Researcher: The target is a DUF1844 domain-containing protein from a Planctomycetota bacterium, possibly a single domain: MSDTVPPATFLNFLSGLASQALMQFGEIPSPITGERAVNPAYARYTVQLLEVLAQKTAGNRSPEEETYLMAMLTDLRSRLELLPPAERP

The starting design is a 65-residue minibinder: SRPREALRRIAIRVIDQFLGASKPEEAEELIREIDRIFADPGLSDAELFRIIVILYYELSQRAAQ

A model of the two together, with the target as the first chain:
Amino acid sequence: MSDTVPPATFLNFLSGLASQALMQFGEIPSPITGERAVNPAYARYTVQLLEVLAQKTAGNRSPEEETYLMAMLTDLRSRLELLPPAERP
Amino acid sequence: SRPREALRRIAIRVIDQFLGASKPEEAEELIREIDRIFADPGLSDAELFRIIVILYYELSQRAAQ
């Protein structure tokens, strides 16, 4: 096991997607540019992807995975409601 | 509560997976901070989730350095 690579778990996979969503909501800075930016279309897509994962894994989640995913979706859904209208390029 | 305890265990697992072997004293300090944060009844599960994700992100960035 490498010190630099986390275990391949559903919780870690969800954490990676959630961090991507928070970056797209402007809540954490980009690791490349160091800047915060709101990307509404990508934020919406990432939350939709998490919703798909919730649907596809329904009935096959541990209690911890269930709790984490539900807390995650609760937060991210509320953030979607606070976004300005989607921008056109 | 059971949801908060589950979220606390997840936070601790995040710390251990990145720091437990390489920097055990730092891991212990962060775990104490997590315990303090998760004892605050004024934080919702959604707020605790966000703390876990930010912790994960920051530690994962350090591991990639």

Where do they meet?

Modeller: Binder helices 1 and 3 lie against two helical stretches of the target, L11 to M23 and P63 to R79, and nearby loops. All structures and binding effects here are computed rather than measured, and may be mistaken.

Researcher: Each round modifies the best design so far, the parent. What do A6D and I10Y do in helix 1?

Modeller: They are predicted to improve binding and are carried forward. D6 adds a hydrogen bond to target T67. Y10 still packs against target L11 and Y68 while hydrogen bonding to N12, S15 and the L11 and N12 backbone. These gains plausibly outweigh binder R9's lost salt bridge to target E64.

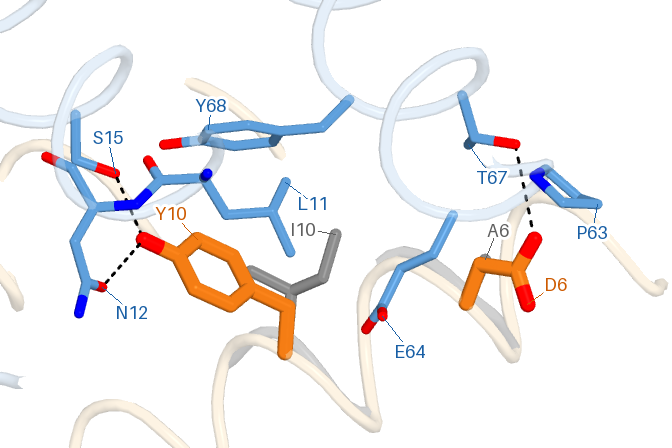
I10Y and A6D, old side chains gray and new orange, with target residues including N12, S15 and T67 in blue. Here and below, any dashes link polar atoms that lie close in one sampled model; the text goes by what most predictions agree on, which may be fewer bonds.

Researcher: What about R13F and F49Y?

Modeller: The modelled interaction gets weaker, so the parent stays. F13 gives up a salt bridge to target E64. In helix 3, Y49 gains a hydrogen bond to target D75 but leaves A18. Either loss could matter.

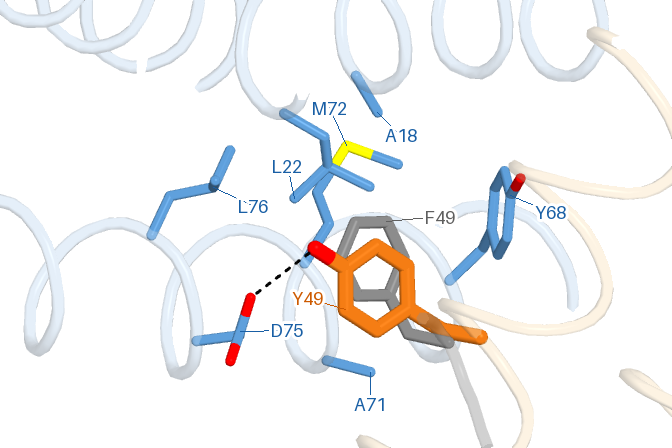
F49Y beside target A18, Y68 and D75.

Researcher: And F49W with V53G?

Modeller: That pair is far inferior by the score. Tryptophan additionally reaches target L22 and L76, but glycine removes valine's packing against A18, S19 and L22, offering just a backbone hydrogen bond to S19. Glycine may also loosen helix 3.

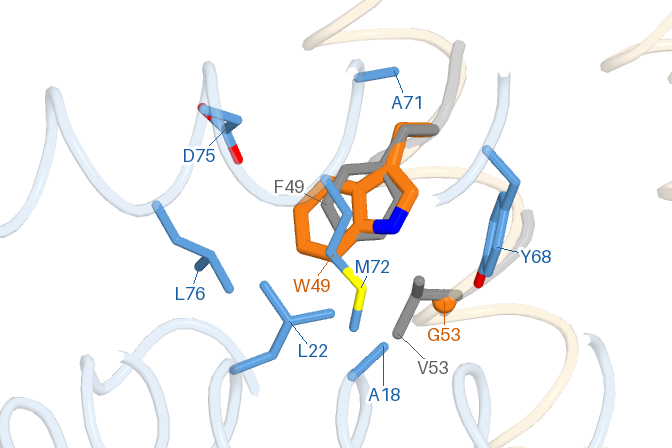
F49W and V53G near target A18, L22 and L76.

Researcher: How do R50F, Y56E and Y57V fare?

Modeller: They are predicted to impair binding severely, and no reliable complex emerges. In the parent, Y56 rests on target N12 and S15, and Y57 on S19, M23 and I28. Removing both broad rings may leave that surface poorly covered.

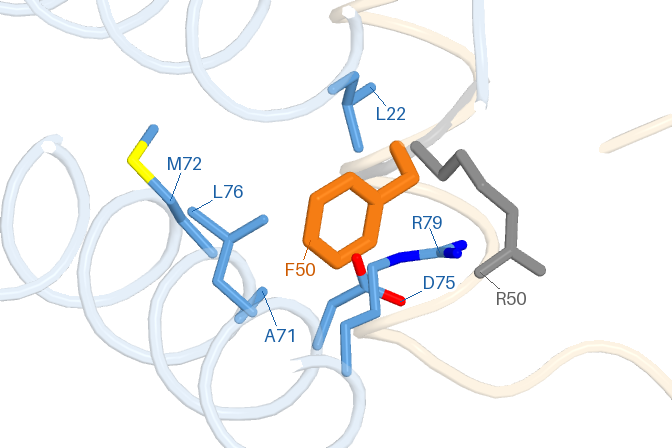
R50F laid onto the parent's pose, near target L22, D75 and R79.

Researcher: What of D6N, Y10R and A63S?

Modeller: The modelled interaction gets much weaker, which the contacts don't explain. N6 and R10 preserve most earlier contacts and add hydrogen bonds to target P63 and E64, respectively. Position 63 of the binder still only grazes target T4.

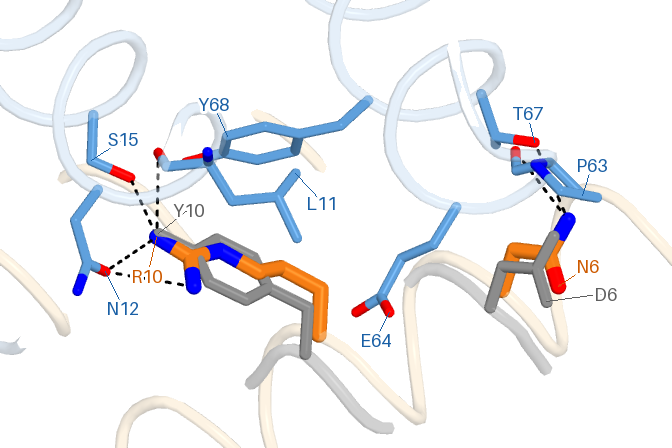
Y10R and D6N near target L11, P63 and E64.

Researcher: And Y10P with V53E?

Modeller: These are predicted to be very harmful, leaving the binder's placement uncertain. Proline cannot supply tyrosine's hydrogen bonds and may distort helix 1, while glutamate would bring charge to the nonpolar target A18 and L22.

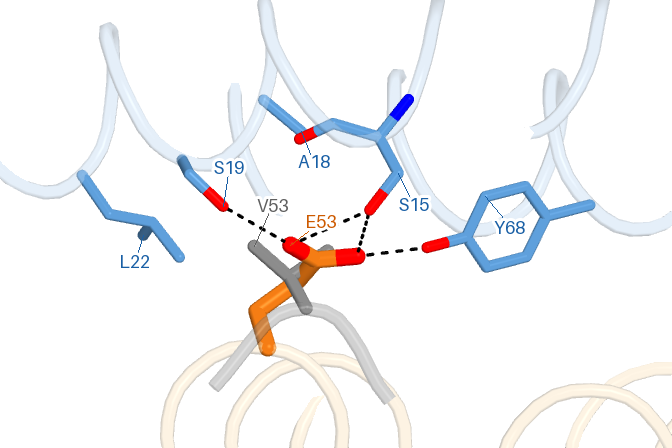
V53E beside target A18, S19 and L22.

Researcher: What happens with R2K and F49K?

Modeller: They are predicted to diminish binding sharply, with no dependable arrangement. R2 only brushes target P63, whereas F49 nestles among A18, Y68, A71, M72 and D75. Putting lysine in that largely hydrophobic pocket is the likelier problem.

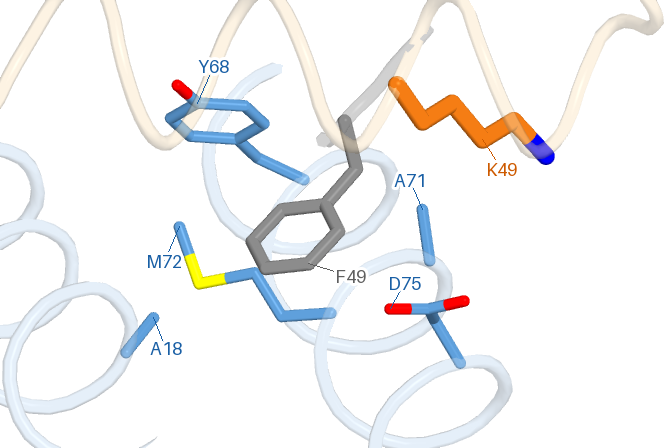
F49K among target Y68, M72 and D75.

Researcher: How about D45L, I51P and E58R?

Modeller: This helix 3 trio is superior by the score and becomes the parent. D45 hardly reaches target A71, while L45 sits against T67, perhaps suiting its methyl group. Binder F49 trades target A18 for L76. Positions 51 and 58 make no lasting contact before or after. Proline usually strains a helix, and no single replacement can take the credit.

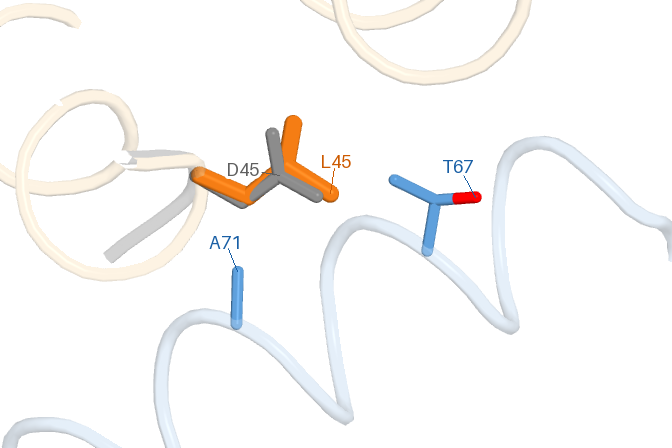
D45L beside target T67 and A71.

Researcher: And Y56H with Y57K?

Modeller: They are predicted to impair binding. H56 keeps target S15 but loses N12. K57 keeps target S19 and M23 but loses I28, P31 and a hydrogen bond to the P29 backbone. The tyrosines seem to cover this area more fully.

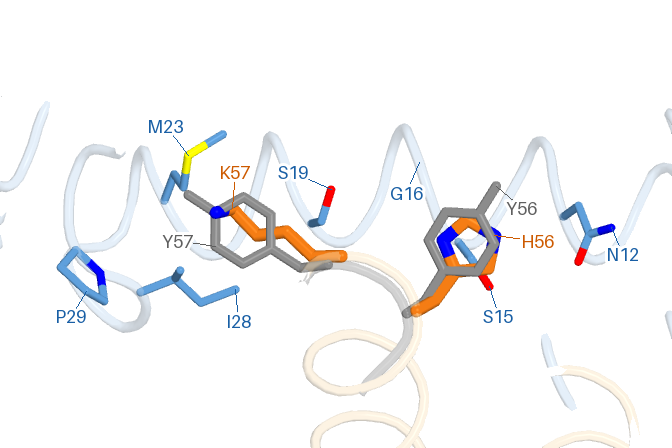
Y57K and Y56H near target N12, M23 and I28.

Researcher: What do S22T, V53A and S60A give?

Modeller: A design far inferior by the score, without a trustworthy pose. Of these positions, only 53 steadily touches the target in the parent, at A18, S19 and L22, but that doesn't establish the cause.

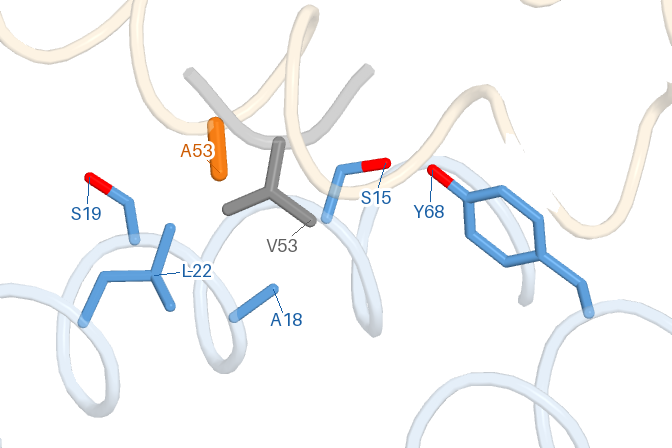
V53A beside target A18, S19 and L22.

Researcher: What do K23G, V53A and S60A give?

Modeller: They are predicted to boost binding and are carried forward. A53 touches only target A18, while binder F49 now reaches A18 and L22, and binder I54 also meets L22. Neighbours apparently compensate for the smaller side chain. Binder positions 23, in a loop, and 60 remain without steady contacts. The previous round shares both alanines, so the contrast points to K23G versus S22T, perhaps acting through loop shape.

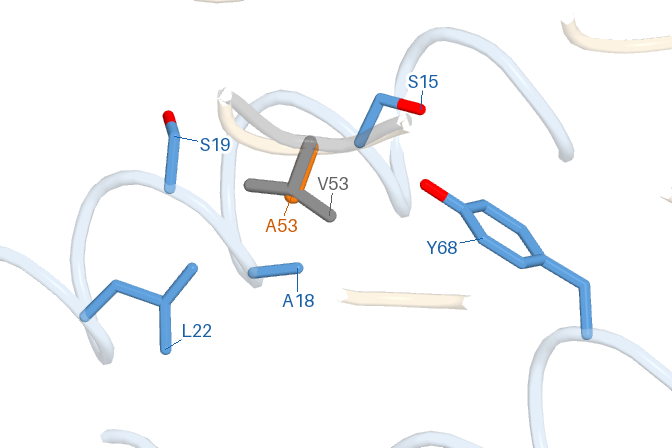
V53A with target A18, L22 and Y68.

Researcher: How do L45W, I52D and A53G fare?

Modeller: The modelled interaction gets far weaker, and the docking is unresolved. The parent's residues touch target T67, Y68 and A18, respectively. Extra bulk, a charge against an aromatic ring and a more flexible helix could each contribute.

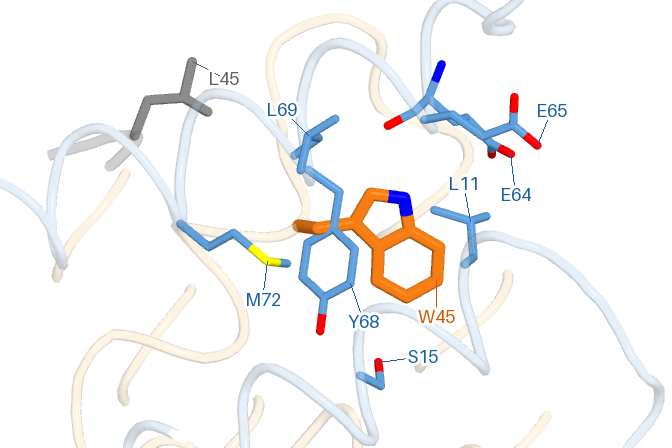
L45W laid onto the parent's pose, with target E64, Y68 and M72.

Researcher: And F18I, L45I and A46V?

Modeller: They are predicted to be very harmful, with no clear binding mode. The original residues meet target P6, T67 and T74, respectively. All the replacements stay hydrophobic but branch near the backbone, which may suit these helices poorly.

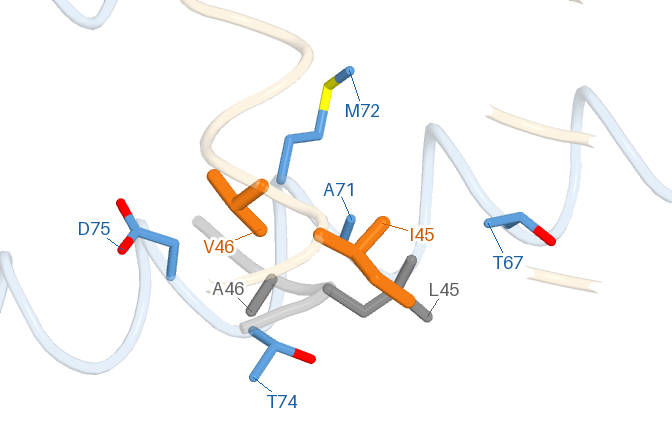
A46V and L45I laid onto the parent's pose, near target T67 and T74.

Researcher: What about L7Q and A63D?

Modeller: They are predicted to diminish binding greatly, and the binder cannot be placed reliably. In the parent, L7 lies against target T67 and Y68, and A63 against T4. Polar replacements may undo that packing.

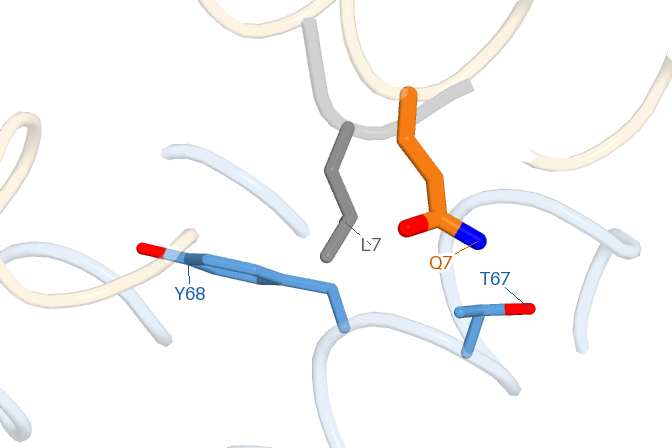
L7Q beside target T67 and Y68.

Researcher: And D6Y, V14K and Y57D?

Modeller: The result is far inferior by the score. Y6 removes a like-charge pairing with target E64, and K14 gains a hydrogen bond to target N12, but binder Q17 and Y56 lose their hold on N12. D57 retains target I28 while losing S19 and M23, again suggesting that a ring fits better there.

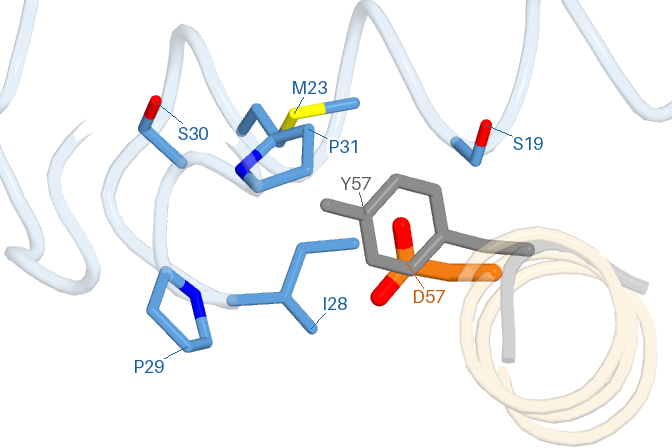
Y57D near target S19, M23 and I28.

Researcher: What comes of P3G and F49L?

Modeller: The modelled interaction gets weaker. Position 3 only skims target T67 either way. L49 keeps target Y68, M72 and D75 but loses A18, L22, A71 and L76, so leucine probably underfills the pocket.

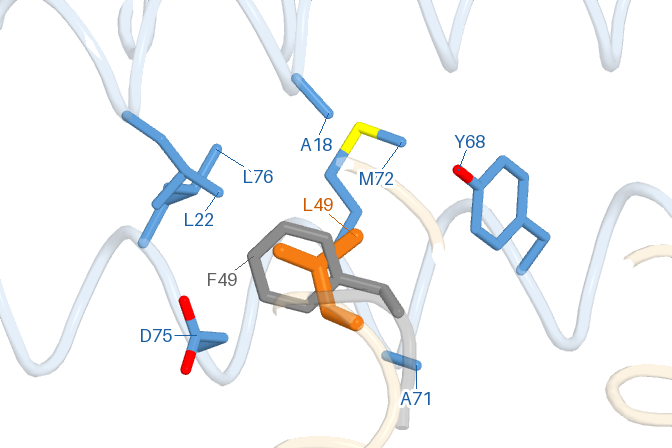
F49L among target A18, L22, M72 and L76.

Researcher: How about Y10R and R50Q?

Modeller: They are predicted to impair binding heavily. In this parent, R50 forms salt bridges with target E27 and D75, which glutamine exchanges for hydrogen bonds to E27 and R79. R10 loses the bond to target N12's backbone. Both rounds containing Y10R fare badly, though neither isolates it.

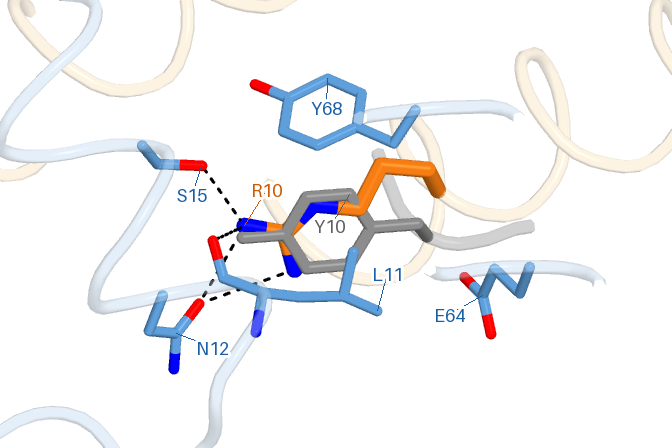
Y10R beside target L11, N12 and S15.

Researcher: And R13Y, R50A and Q61I?

Modeller: That set is predicted to be very harmful and yields no credible pose. Q61 scarcely meets target P31, so the likelier cost is removing the arginines that pair with target E64, E27 and D75.

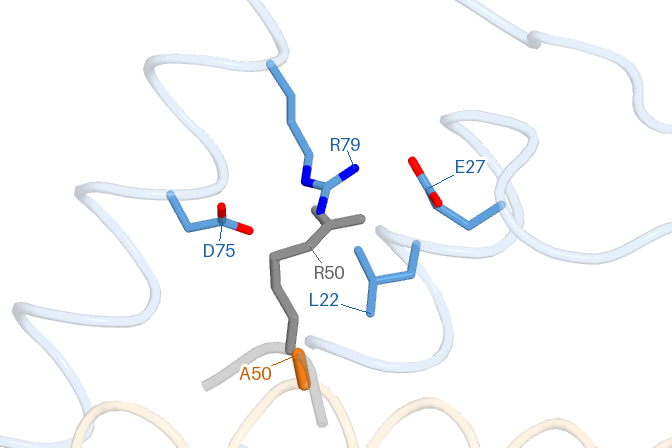
R50A near target E27 and D75.

Researcher: What do R50E and A63W do?

Modeller: The modelled interaction gets much weaker. W63 touches target T4, as alanine does. E50 gains a salt bridge to target R79 but faces E27 and D75, whose repulsion probably outweighs it.

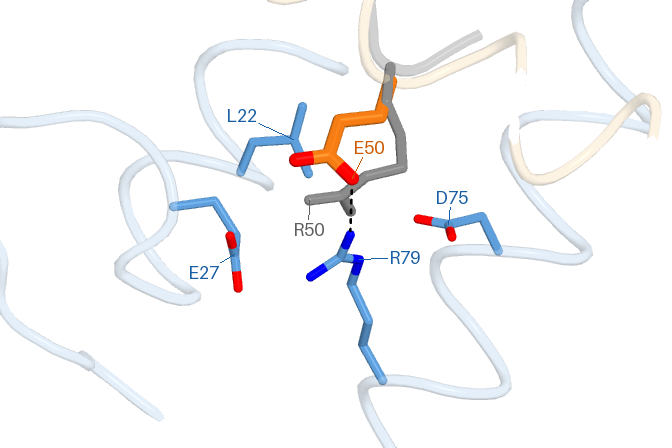
R50E among target E27, D75 and R79.

Researcher: Which design is best overall?

Modeller: The one carrying A6D, I10Y, K23G, D45L, I51P, V53A, E58R and S60A. It is far superior to the start by the score, with a confidently predicted interface: SRPREDLRRYAIRVIDQFLGASGPEEAEELIREIDRIFADPGLSLAELFRPIAILYYRLAQRAAQ

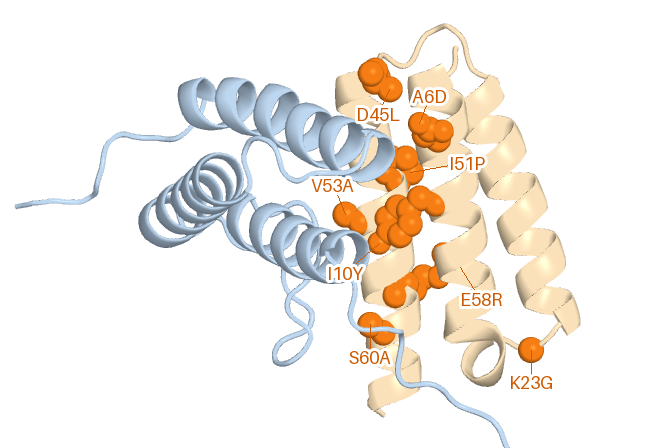
The final complex, target pale blue and binder pale orange, with side chains changed from the start as orange spheres.

Researcher: What does this target want from a binder?

Modeller: The predictions favor aromatic anchors: Y10 hydrogen bonding around target N12 and S15, F49 filling the pocket by target Y68 and M72, and Y56 and Y57 covering the target from N12 to I28. They favor arginines at 13 and 50 facing the target's acidic residues, with nonpolar support at 7, 18, 45 and 52. Alanine can serve at 53 when its neighbours cover target L22.

They argue against charge at 49, 52 or 53, glycine at 53, an acid at 50 and giving up the tyrosines. Since the replacements come in groups, each preference remains an inference.